The starting design is an 80-residue minibinder that grips its target, a TonB C-terminal domain-containing protein from Solirubrum puertoriconensis, with two helices and a strand. All structures and binding effects here come from computation, not from experiment.

Target sequence: MLPILALLPLSARAQTPRPGSLHTAPGKPLHVQRGKPEPYIPARPPVVLPRFWLTKDSAQQVGEMRRVYSQLMRKLPYPEDAYRQANSNGPPSGIISFRLVVAADGSIHSITIPESQLTLTEAAYPPETMQALENAGKSALGKLLFAPSGKPDTVQIGVNFVP

Starting binder: MSRREREEREAQRQFERNLDRFMREFEENLEEARREGVSEEVLRRALRAYREFKRFLRSQRPRPRRAQPIGLLFNLRSLR

The predicted pose of the binder on its target:
């Protein structure tokens, strides 16, 4: 039994309460409202990720870490602003480490960059270019949702930027 | 060898170096947790999991125009 299956109990209905989103029962055709404006589209449920650091079984923990990896890979493009603003040596590449505070409800409360863990080449790039990488990481990481817990947790995620 | 191939090879080498750096940081995290009383059983399980995850990451090639997570560090004290 994989804990990942147990971590996906959230119903799309619980994650998409919008006016008019309950206009049909499950298993019935969607009824389109007549007249304009157009019908709304239900929000897609967020992917709920496991708090892998709480899992004691190593094989399960690795599987959960790989799932977090896969979710992040879909959300971490190299930012165009950093690519366009490259210096004569090309766009910056390397690692930024992000420190996430995961709230008890599983949302991301805050994201910081520990000063001692910046590993990008610093000397040749404008601050705006470096900020673009940081913003891309914060934007993607800020959208993560973990399973609820009774307390906040701290996780660090290193991100390798490849231009 | 083409210019693209050289760039991909350099990106791979940088990825490997950075992955080794994160392994060092994880090992420091383990030592800190040990000093604070986390059991050896918890530490061994965490180390095994991270080594397996590192092996997985090494099987993934960097892709141009992408950012790629390469390390997941967490507070081992919360495992008690």
């Amino acid at each position: 039994m994989l804990p990942i299956l147990a971590l996906l109990p959230l119903s799309a209905r619980a994650q998409t309460p919008r006016p008019g989103s309950l206009h049909t029962a499950p298993g019935k055709p969607l009824h389109v409202q007549r007249g304009k404006p157009e019908p709304y589209i239900p929000a897609r449920p967020p992917v709920v990720l496991p708090r892998f650091w709480l899992t004691k079984d190593s094989a399960q923990q690795v599987g959960e870490m790989r799932r977090v990896y896969s979710q992040l890979m879909r959300k971490l493009p190299y930012p165009e602003d950093a690519y366009r603003q490259a210096n004569s040596n090309g766009p910056p590449s390397g690692i930024i480490s992000f420190r996430l505070v995961v709230a008890a409800d599983g949302s991301i409360h805050s994201i910081t960059i520990p000063e001692s863990q910046l590993t990008l080449t610093e000397a040749a790039y404008p601050p705006e270019t470096m900020q673009a990488l940081e913003n891309a990481g914060k934007s993607a990481l800020g959208k993560l949702l973990f399973a609820p817990s009774g307390k906040p947790d701290t996780v660090q995620i290193g991100v390798n930027f490849v231009p | 060898m083409s210019r693209r191939e050289r760039e991909e090879r350099e990106a791979q080498r940088q990825f490997e170096r950075n992955l080794d750096r994160f392994m060092r940081e994880f090992e420091e995290n383990l030592e800190e947790a040990r000093r604070e009383g986390v059991s050896e059983e918890v530490l061994r399980r965490a180390l095994r999991a991270y080594r397996e995850f590192k092996r997985f990451l090494r099987s993934q090639r960097p892709r141009p125009r992408r950012a790629q997570p390469i390390g997941l560090l967490f507070n081992l004290r919360s495992l008690r």

The binder's strand, roughly R65 to F74, pairs backbone to backbone with the target's strand at Q156, G158, N160 and V162. Its first helix lies over target I95 and N160, while its second runs along a target helix from S58 to Y69.

What happens when the binder takes Y50L, E52W and P62K together? In the second helix, Y50 rests on target M65 and E52 on target V62, while the loop residue P62 grazes target V162. Predicted binding is much weaker, and the starting design remains the current lead. The variant cannot be placed reliably on the target, so there are no contacts to explain the loss.

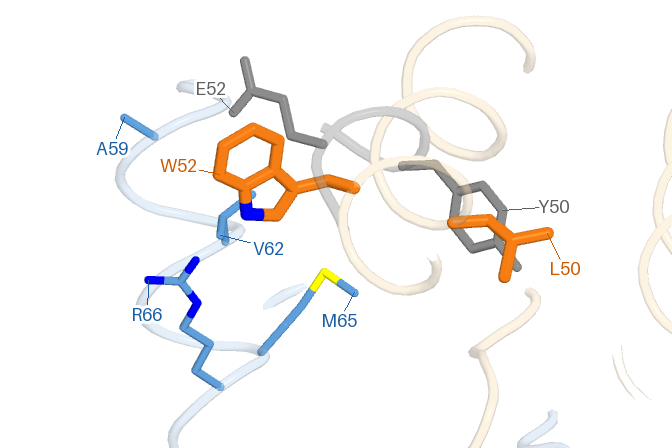
E52W and Y50L near target V62 and M65, with old side chains in gray, new ones in orange and target residues in blue. These views use one predicted model apiece and draw its polar contacts as dashes; only those that persist from model to model count as bonds in the text.

How do Q14R and G71F fare? Binder Q14 brushes target S93 and G94, and G71 shares a backbone hydrogen bond with target G158. Predicted binding is about the same, so neither is kept. R14 stays at the fringe, and F71 preserves the backbone bond, suggesting that this pairing does not require glycine.

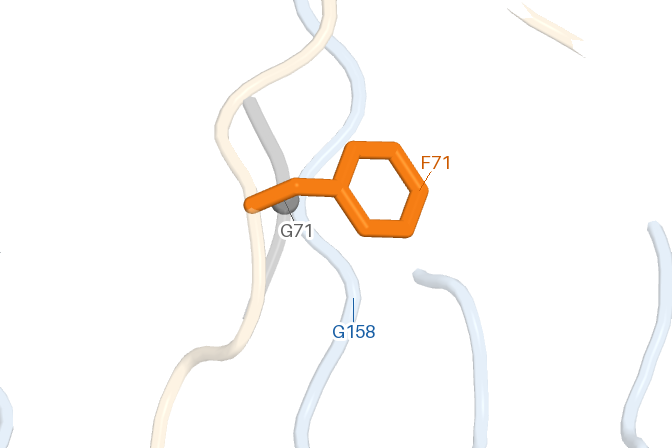
G71F beside target G158.

What about F56S with L73K? The ring of binder F56 lies against target R66 and Y69, and the backbone of L73 pairs with target Q156. This variant is predicted to bind far more weakly and is dropped. K73 keeps the pairing and adds a salt bridge to target E115, but S56 hardly reaches target R66. Losing the ring's broad surface may cost more than the charge pair returns, though the lysine could also contribute.

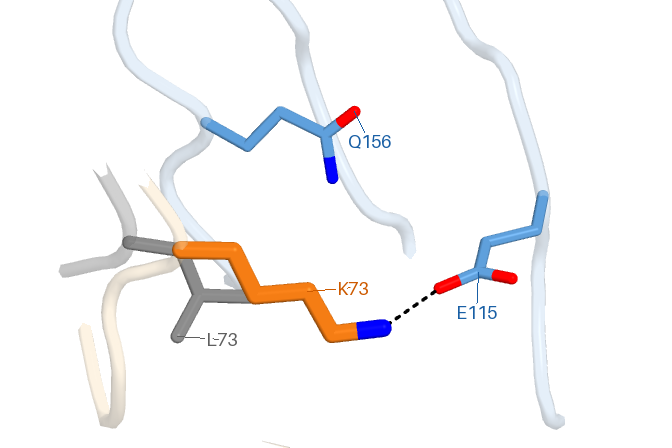
L73K with target E115 and Q156.

Where do R48E, Y50Q and I70V take the design? Binder R48 leans on target S58 and Y50 on target M65, while I70 sits against target I95, G158 and N160. Predicted binding is stronger, and all three substitutions enter the current lead. E48 still meets S58, Q50 only skims M65, and the smaller V70 retains I95, N160 and the backbone bond to G158. Elsewhere, binder N18 gains a hydrogen bond to target S93 and contact with G94. The first helix may be seated better, but no single substitution can take the credit.

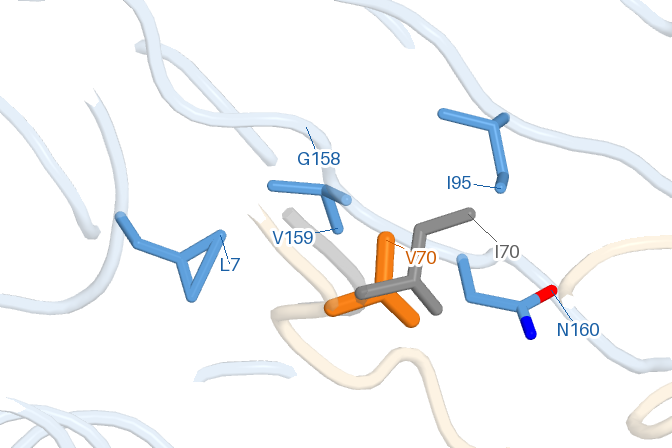
I70V among target I95, G158, V159 and N160.

What do F22L, L72A and L73V do to this new lead? Binder F22 covers target I95, while its L72 and L73 now make only glancing contacts around target Q156. The design is predicted to bind much more weakly, and the lead stands. A72 reaches target F52 and V73 pairs with Q156, but L22 nearly loses I95, and binder Q14 and N18 lose their hydrogen bonds to target S93. A loosened first helix is one plausible cause.

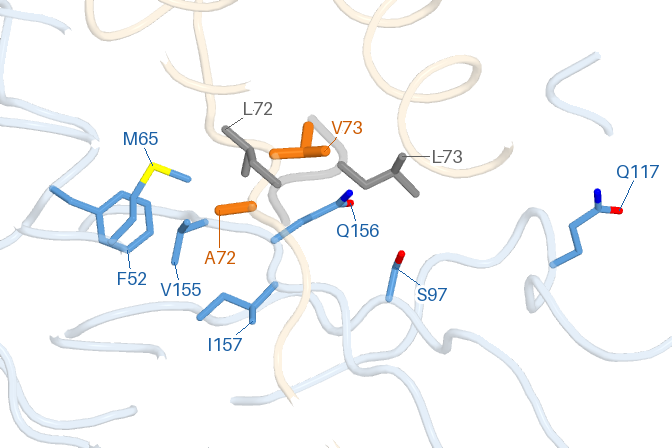
L72A and L73V near target F52, S97 and Q156.

How does the interface respond to R21S, Q68N and G71L? Binder R21 skims target T119 and L120, Q68 touches target M73 and pairs with N160, and G71 pairs with target G158. There is little change in predicted binding, and the lead is retained. S21 stays peripheral, and N68 does what glutamine did. L71 gives up the backbone bond but nestles against target M65, V68 and I157, perhaps an even trade.

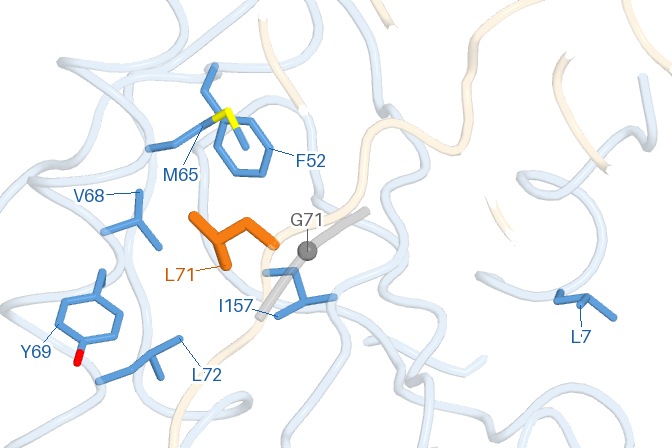
G71L with target M65, V68 and I157.

What follows from N18S, E52D and F56T? Binder N18 hydrogen-bonds to target S93 and N160, E52 rests on target V62, and F56 spans target R66 and Y69. Predicted binding is far weaker, so the set is discarded. S18 touches only target I95, D52 scarcely reaches V62, and T56 loses Y69. All three side chains are shorter, and their lost reach probably outweighs a new hydrogen bond from binder E25 to target S97.

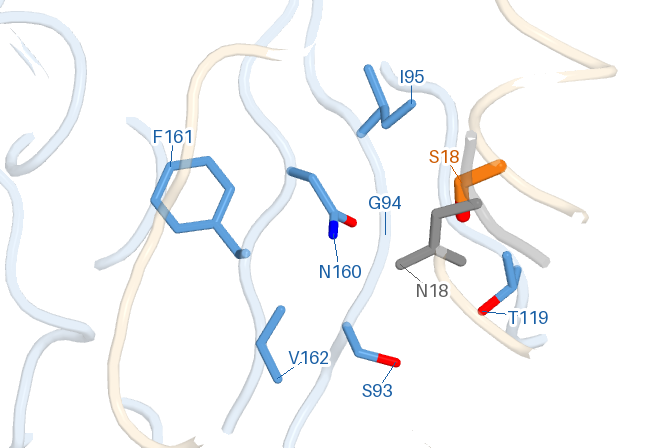
N18S near target S93, I95 and N160.

And A49G, R66K and N75R? Binder A49 sits against target S58, binder R66 pairs with target V162, and N75 has no lasting partner. The result is weaker predicted binding, with no change of lead. K66 keeps its pairing and adds contacts with target M73, and R75 remains free. G49, however, makes only faint contact, and binder R45 loses its backbone hydrogen bond to S58. Glycine tends to destabilize helices, which may matter here.

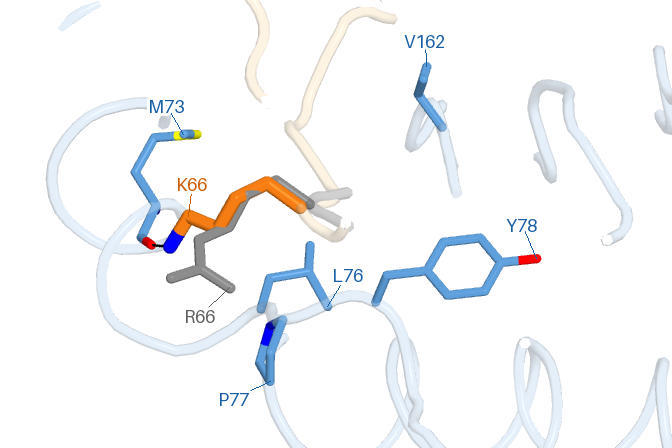
R66K beside target M73 and V162.

What is the effect of Q14H and Q68L? Binder Q14 hydrogen-bonds to target S93, and Q68 lies on target M73 while pairing with N160. Predicted binding holds roughly level, and neither is adopted. H14 keeps the hydrogen bond and reaches target P163, which binder R65 no longer rests against. L68 loses M73 but stays paired, hinting that the backbone matters most at this position.

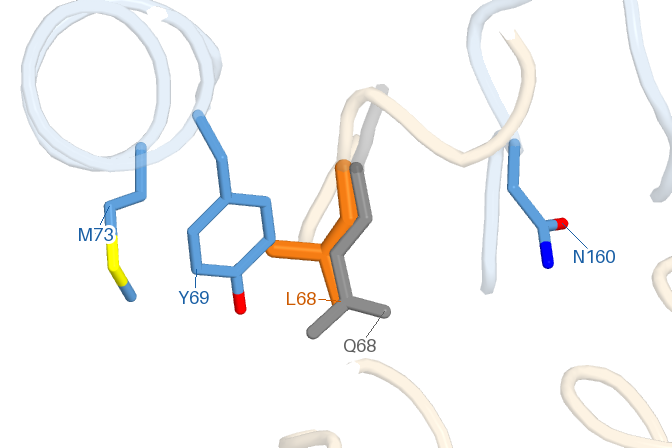
Q68L with target Y69, M73 and N160.

What if the strand carries Q68P and V70L? The backbones of binder Q68 and V70 bond to target N160 and G158, respectively. This version is predicted to bind more weakly and is set aside. Both pairings vanish, as does that of binder R65 with target V162. P68 now meets target L76, P77, Y78 and F161, and L70 meets target Y69, L72 and V159. Proline has no backbone NH to donate, so it may have shifted the strand.

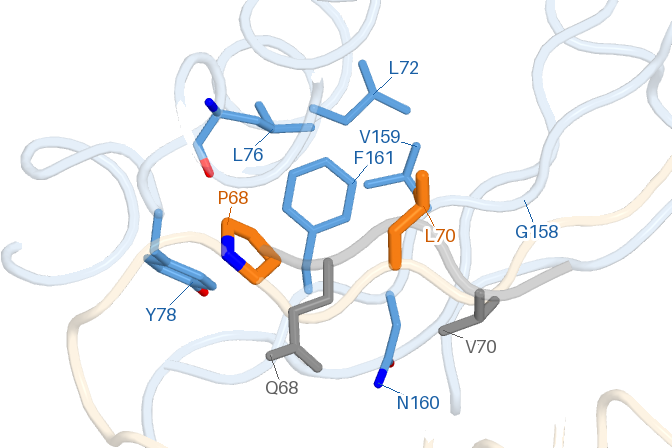
V70L and Q68P among target L72, L76, Y78, V159 and F161.

How about R45K and L72V? Binder R45 touches target K56 and makes a backbone hydrogen bond to S58, while binder L72 grazes target Q156. Predicted binding hardly moves, and the lead stays. K45 loses K56 but keeps the S58 bond, and V72 settles against target F52. Both substitutions preserve the side chain's character, which may be why they are tolerated.

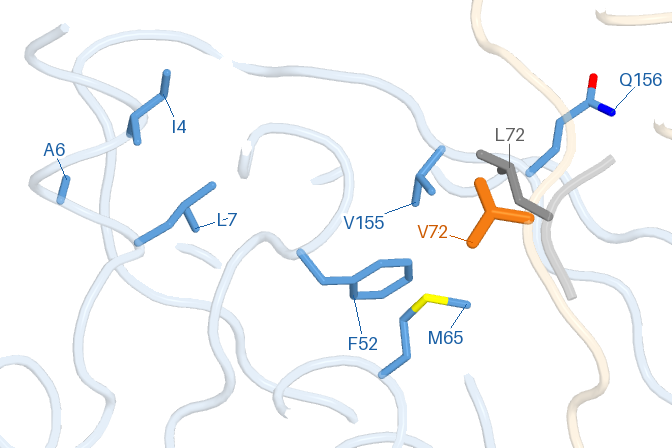
L72V near target F52, M65 and Q156.

What comes of R21Q, A49G and F53W? Binder R21 is peripheral, A49 meets target S58, and F53 lies across target M65, R66 and Y69. Much weaker predicted binding rules this step out. Q21 remains marginal and W53 adds target V62, but G49 makes little contact, binder Q60 leaves target Y69, and binder Q14 loses its bond to target S93. A bulkier ring one turn from a flexible glycine may unsettle the helix.

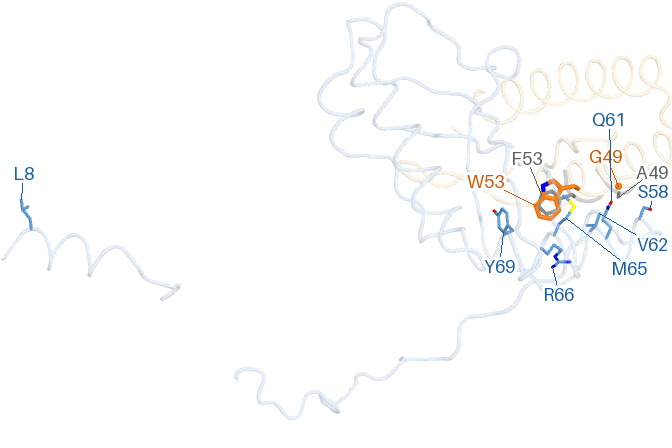
F53W and A49G along target S58, V62, M65, R66 and Y69.

What do A11L and F15Y bring to the first helix? Both original residues lightly touch target V162, and F15 also brushes target N160. The variant is predicted to bind about as tightly as the current lead, which it does not replace. L11 makes firmer contact with V162, and Y15 still just reaches N160. Binder N18 and R65 slip away from target G94 and P163, possibly cancelling the gain.

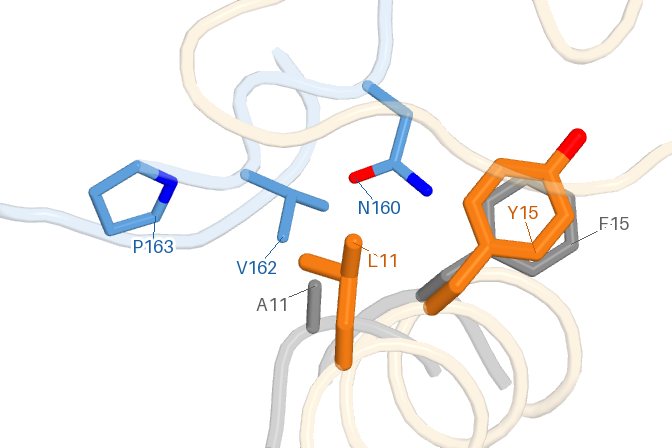
F15Y and A11L near target N160, V162 and P163.

How do F53R, P64L and F74H play out? Binder F53 covers target M65, R66 and Y69, P64 skims the target's C-terminus, and F74 has no consistent contact in this lead. Predicted binding is far weaker, and none is carried forward. L64 stays marginal and H74 finds target W53. R53 hydrogen-bonds to target Q61 and keeps M65, but abandons R66 and Y69, and the first helix loses its bonds to target S93. A positive charge probably suits this largely nonpolar patch beside an arginine poorly, although its effect is not isolated.

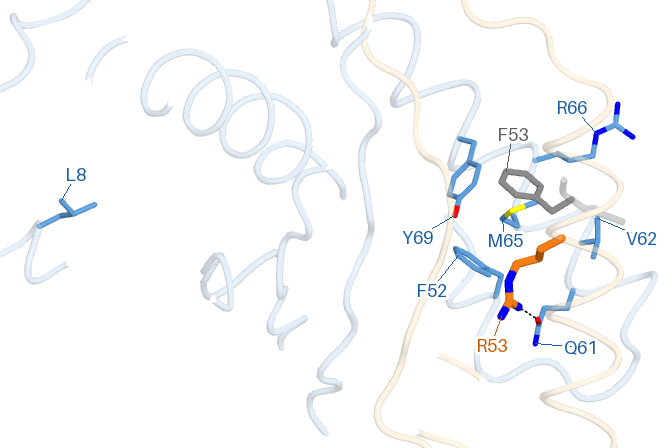
F53R among target Q61, M65, R66 and Y69.

What happens with two tryptophans, L19W and S78W? Binder L19 lightly touches target I95 and N160, and S78 sits in a loop without a steady partner. The design is predicted to bind more weakly, leaving the lead in place. W19 merely grazes I95, as W78 does target T154. These contacts do not explain the decline.

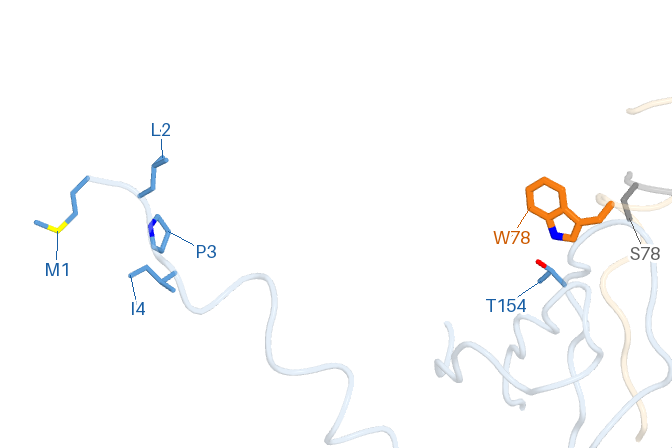
S78W near target T154 and the N-terminal residues M1 to I4.

Where do E48R and V70P leave things? Binder E48 rests on target S58, and V70 touches target I95 and N160 while pairing with G158. Predicted binding is weaker, so both are dropped. The restored R48 still meets S58, but P70 touches only target V159. As with leucine at this position, the G158 backbone bond is gone, a likely source of the loss.

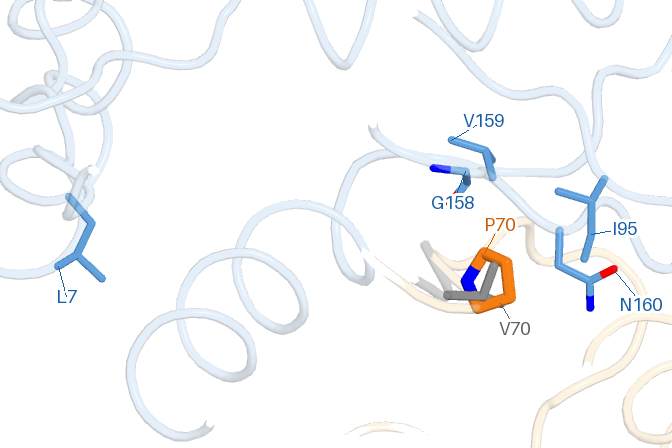
V70P with target I95, G158, V159 and N160.

What of R45Q, L57M and R66N? Binder R45 engages target K56 and S58, L57 leans on target Y69, and binder R66 pairs with target V162. This combination is predicted to bind much more weakly and is not kept. Yet each new residue retains those partners, with Q45 now hydrogen-bonding to the K56 backbone. Two positive charges are removed, but the contacts offer no clear explanation.

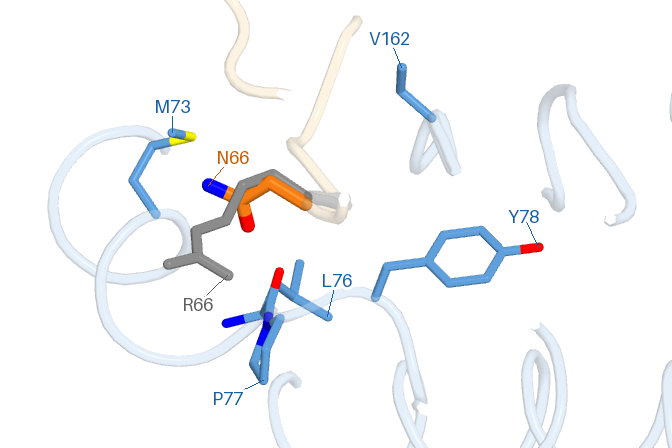
R66N near target M73, Y78 and V162.

How does the design fare with F15Y and F22M? Binder F15 brushes target N160 and V162, and F22 sits on target I95. Predicted binding is stronger, and both substitutions join the current lead. Y15 stays marginal, while M22 reaches target G158 as well as I95. Binder E25 gains a hydrogen bond to target Q156, and binder R63 and V70 pick up target M73 and V159, although binder N18 and R65 shed some contacts. Since F15Y brought no gain alongside A11L, flexible methionine fitting against the sheet is the likelier contributor, but it was never tested alone.

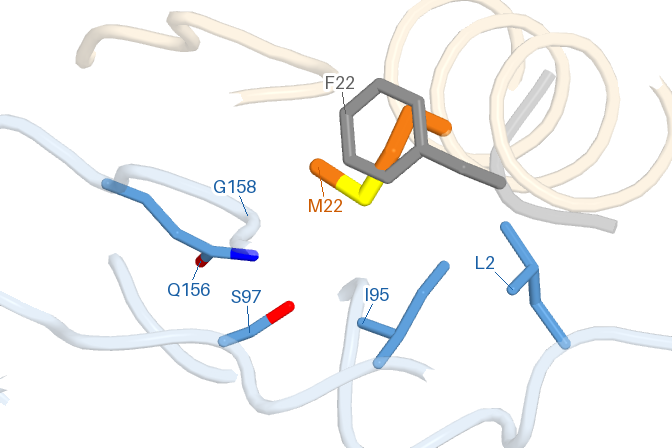
F22M among target I95, S97, Q156 and G158.

That design is the best overall. It carries F15Y, F22M, R48E, Y50Q and I70V, has a confidently modelled interface, and is predicted to bind much more tightly than the start.

Final binder: MSRREREEREAQRQYERNLDRMMREFEENLEEARREGVSEEVLRRALEAQREFKRFLRSQRPRPRRAQPVGLLFNLRSLR

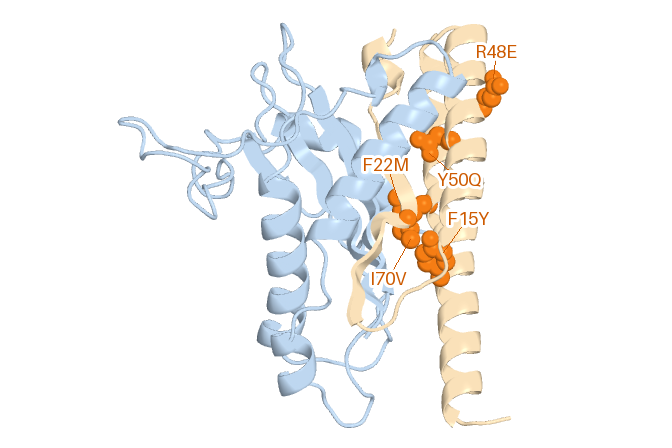
The final complex, with the target in pale blue, the binder in pale orange and the side chains that differ from the start as orange spheres.

For this target, the predictions favor a binder strand that keeps its backbone bonds to target Q156, G158, N160 and V162. Binder position 70 suits a compact, beta-branched residue such as valine, while 68 and 71 tolerate several side chains. Nonpolar binder residues A67, P69, L72 and F74 cover neighboring hydrophobic surface, from target L76 and F161 to F52 and W53.

In the binder's helices, the predictions favor phenylalanines at 53 and 56 against the target's M65, R66 and Y69 patch, alanine at 49 and glutamate at 52. They also favor asparagine at 18 to hydrogen-bond with target N160, and a long, flexible nonpolar residue at 22 over target I95. Because substitutions came in groups, the warnings are tentative: avoid proline at binder positions 68 and 70, leucine at 70, glycine at 49, a charged or larger residue at 53, and small polar residues at 56.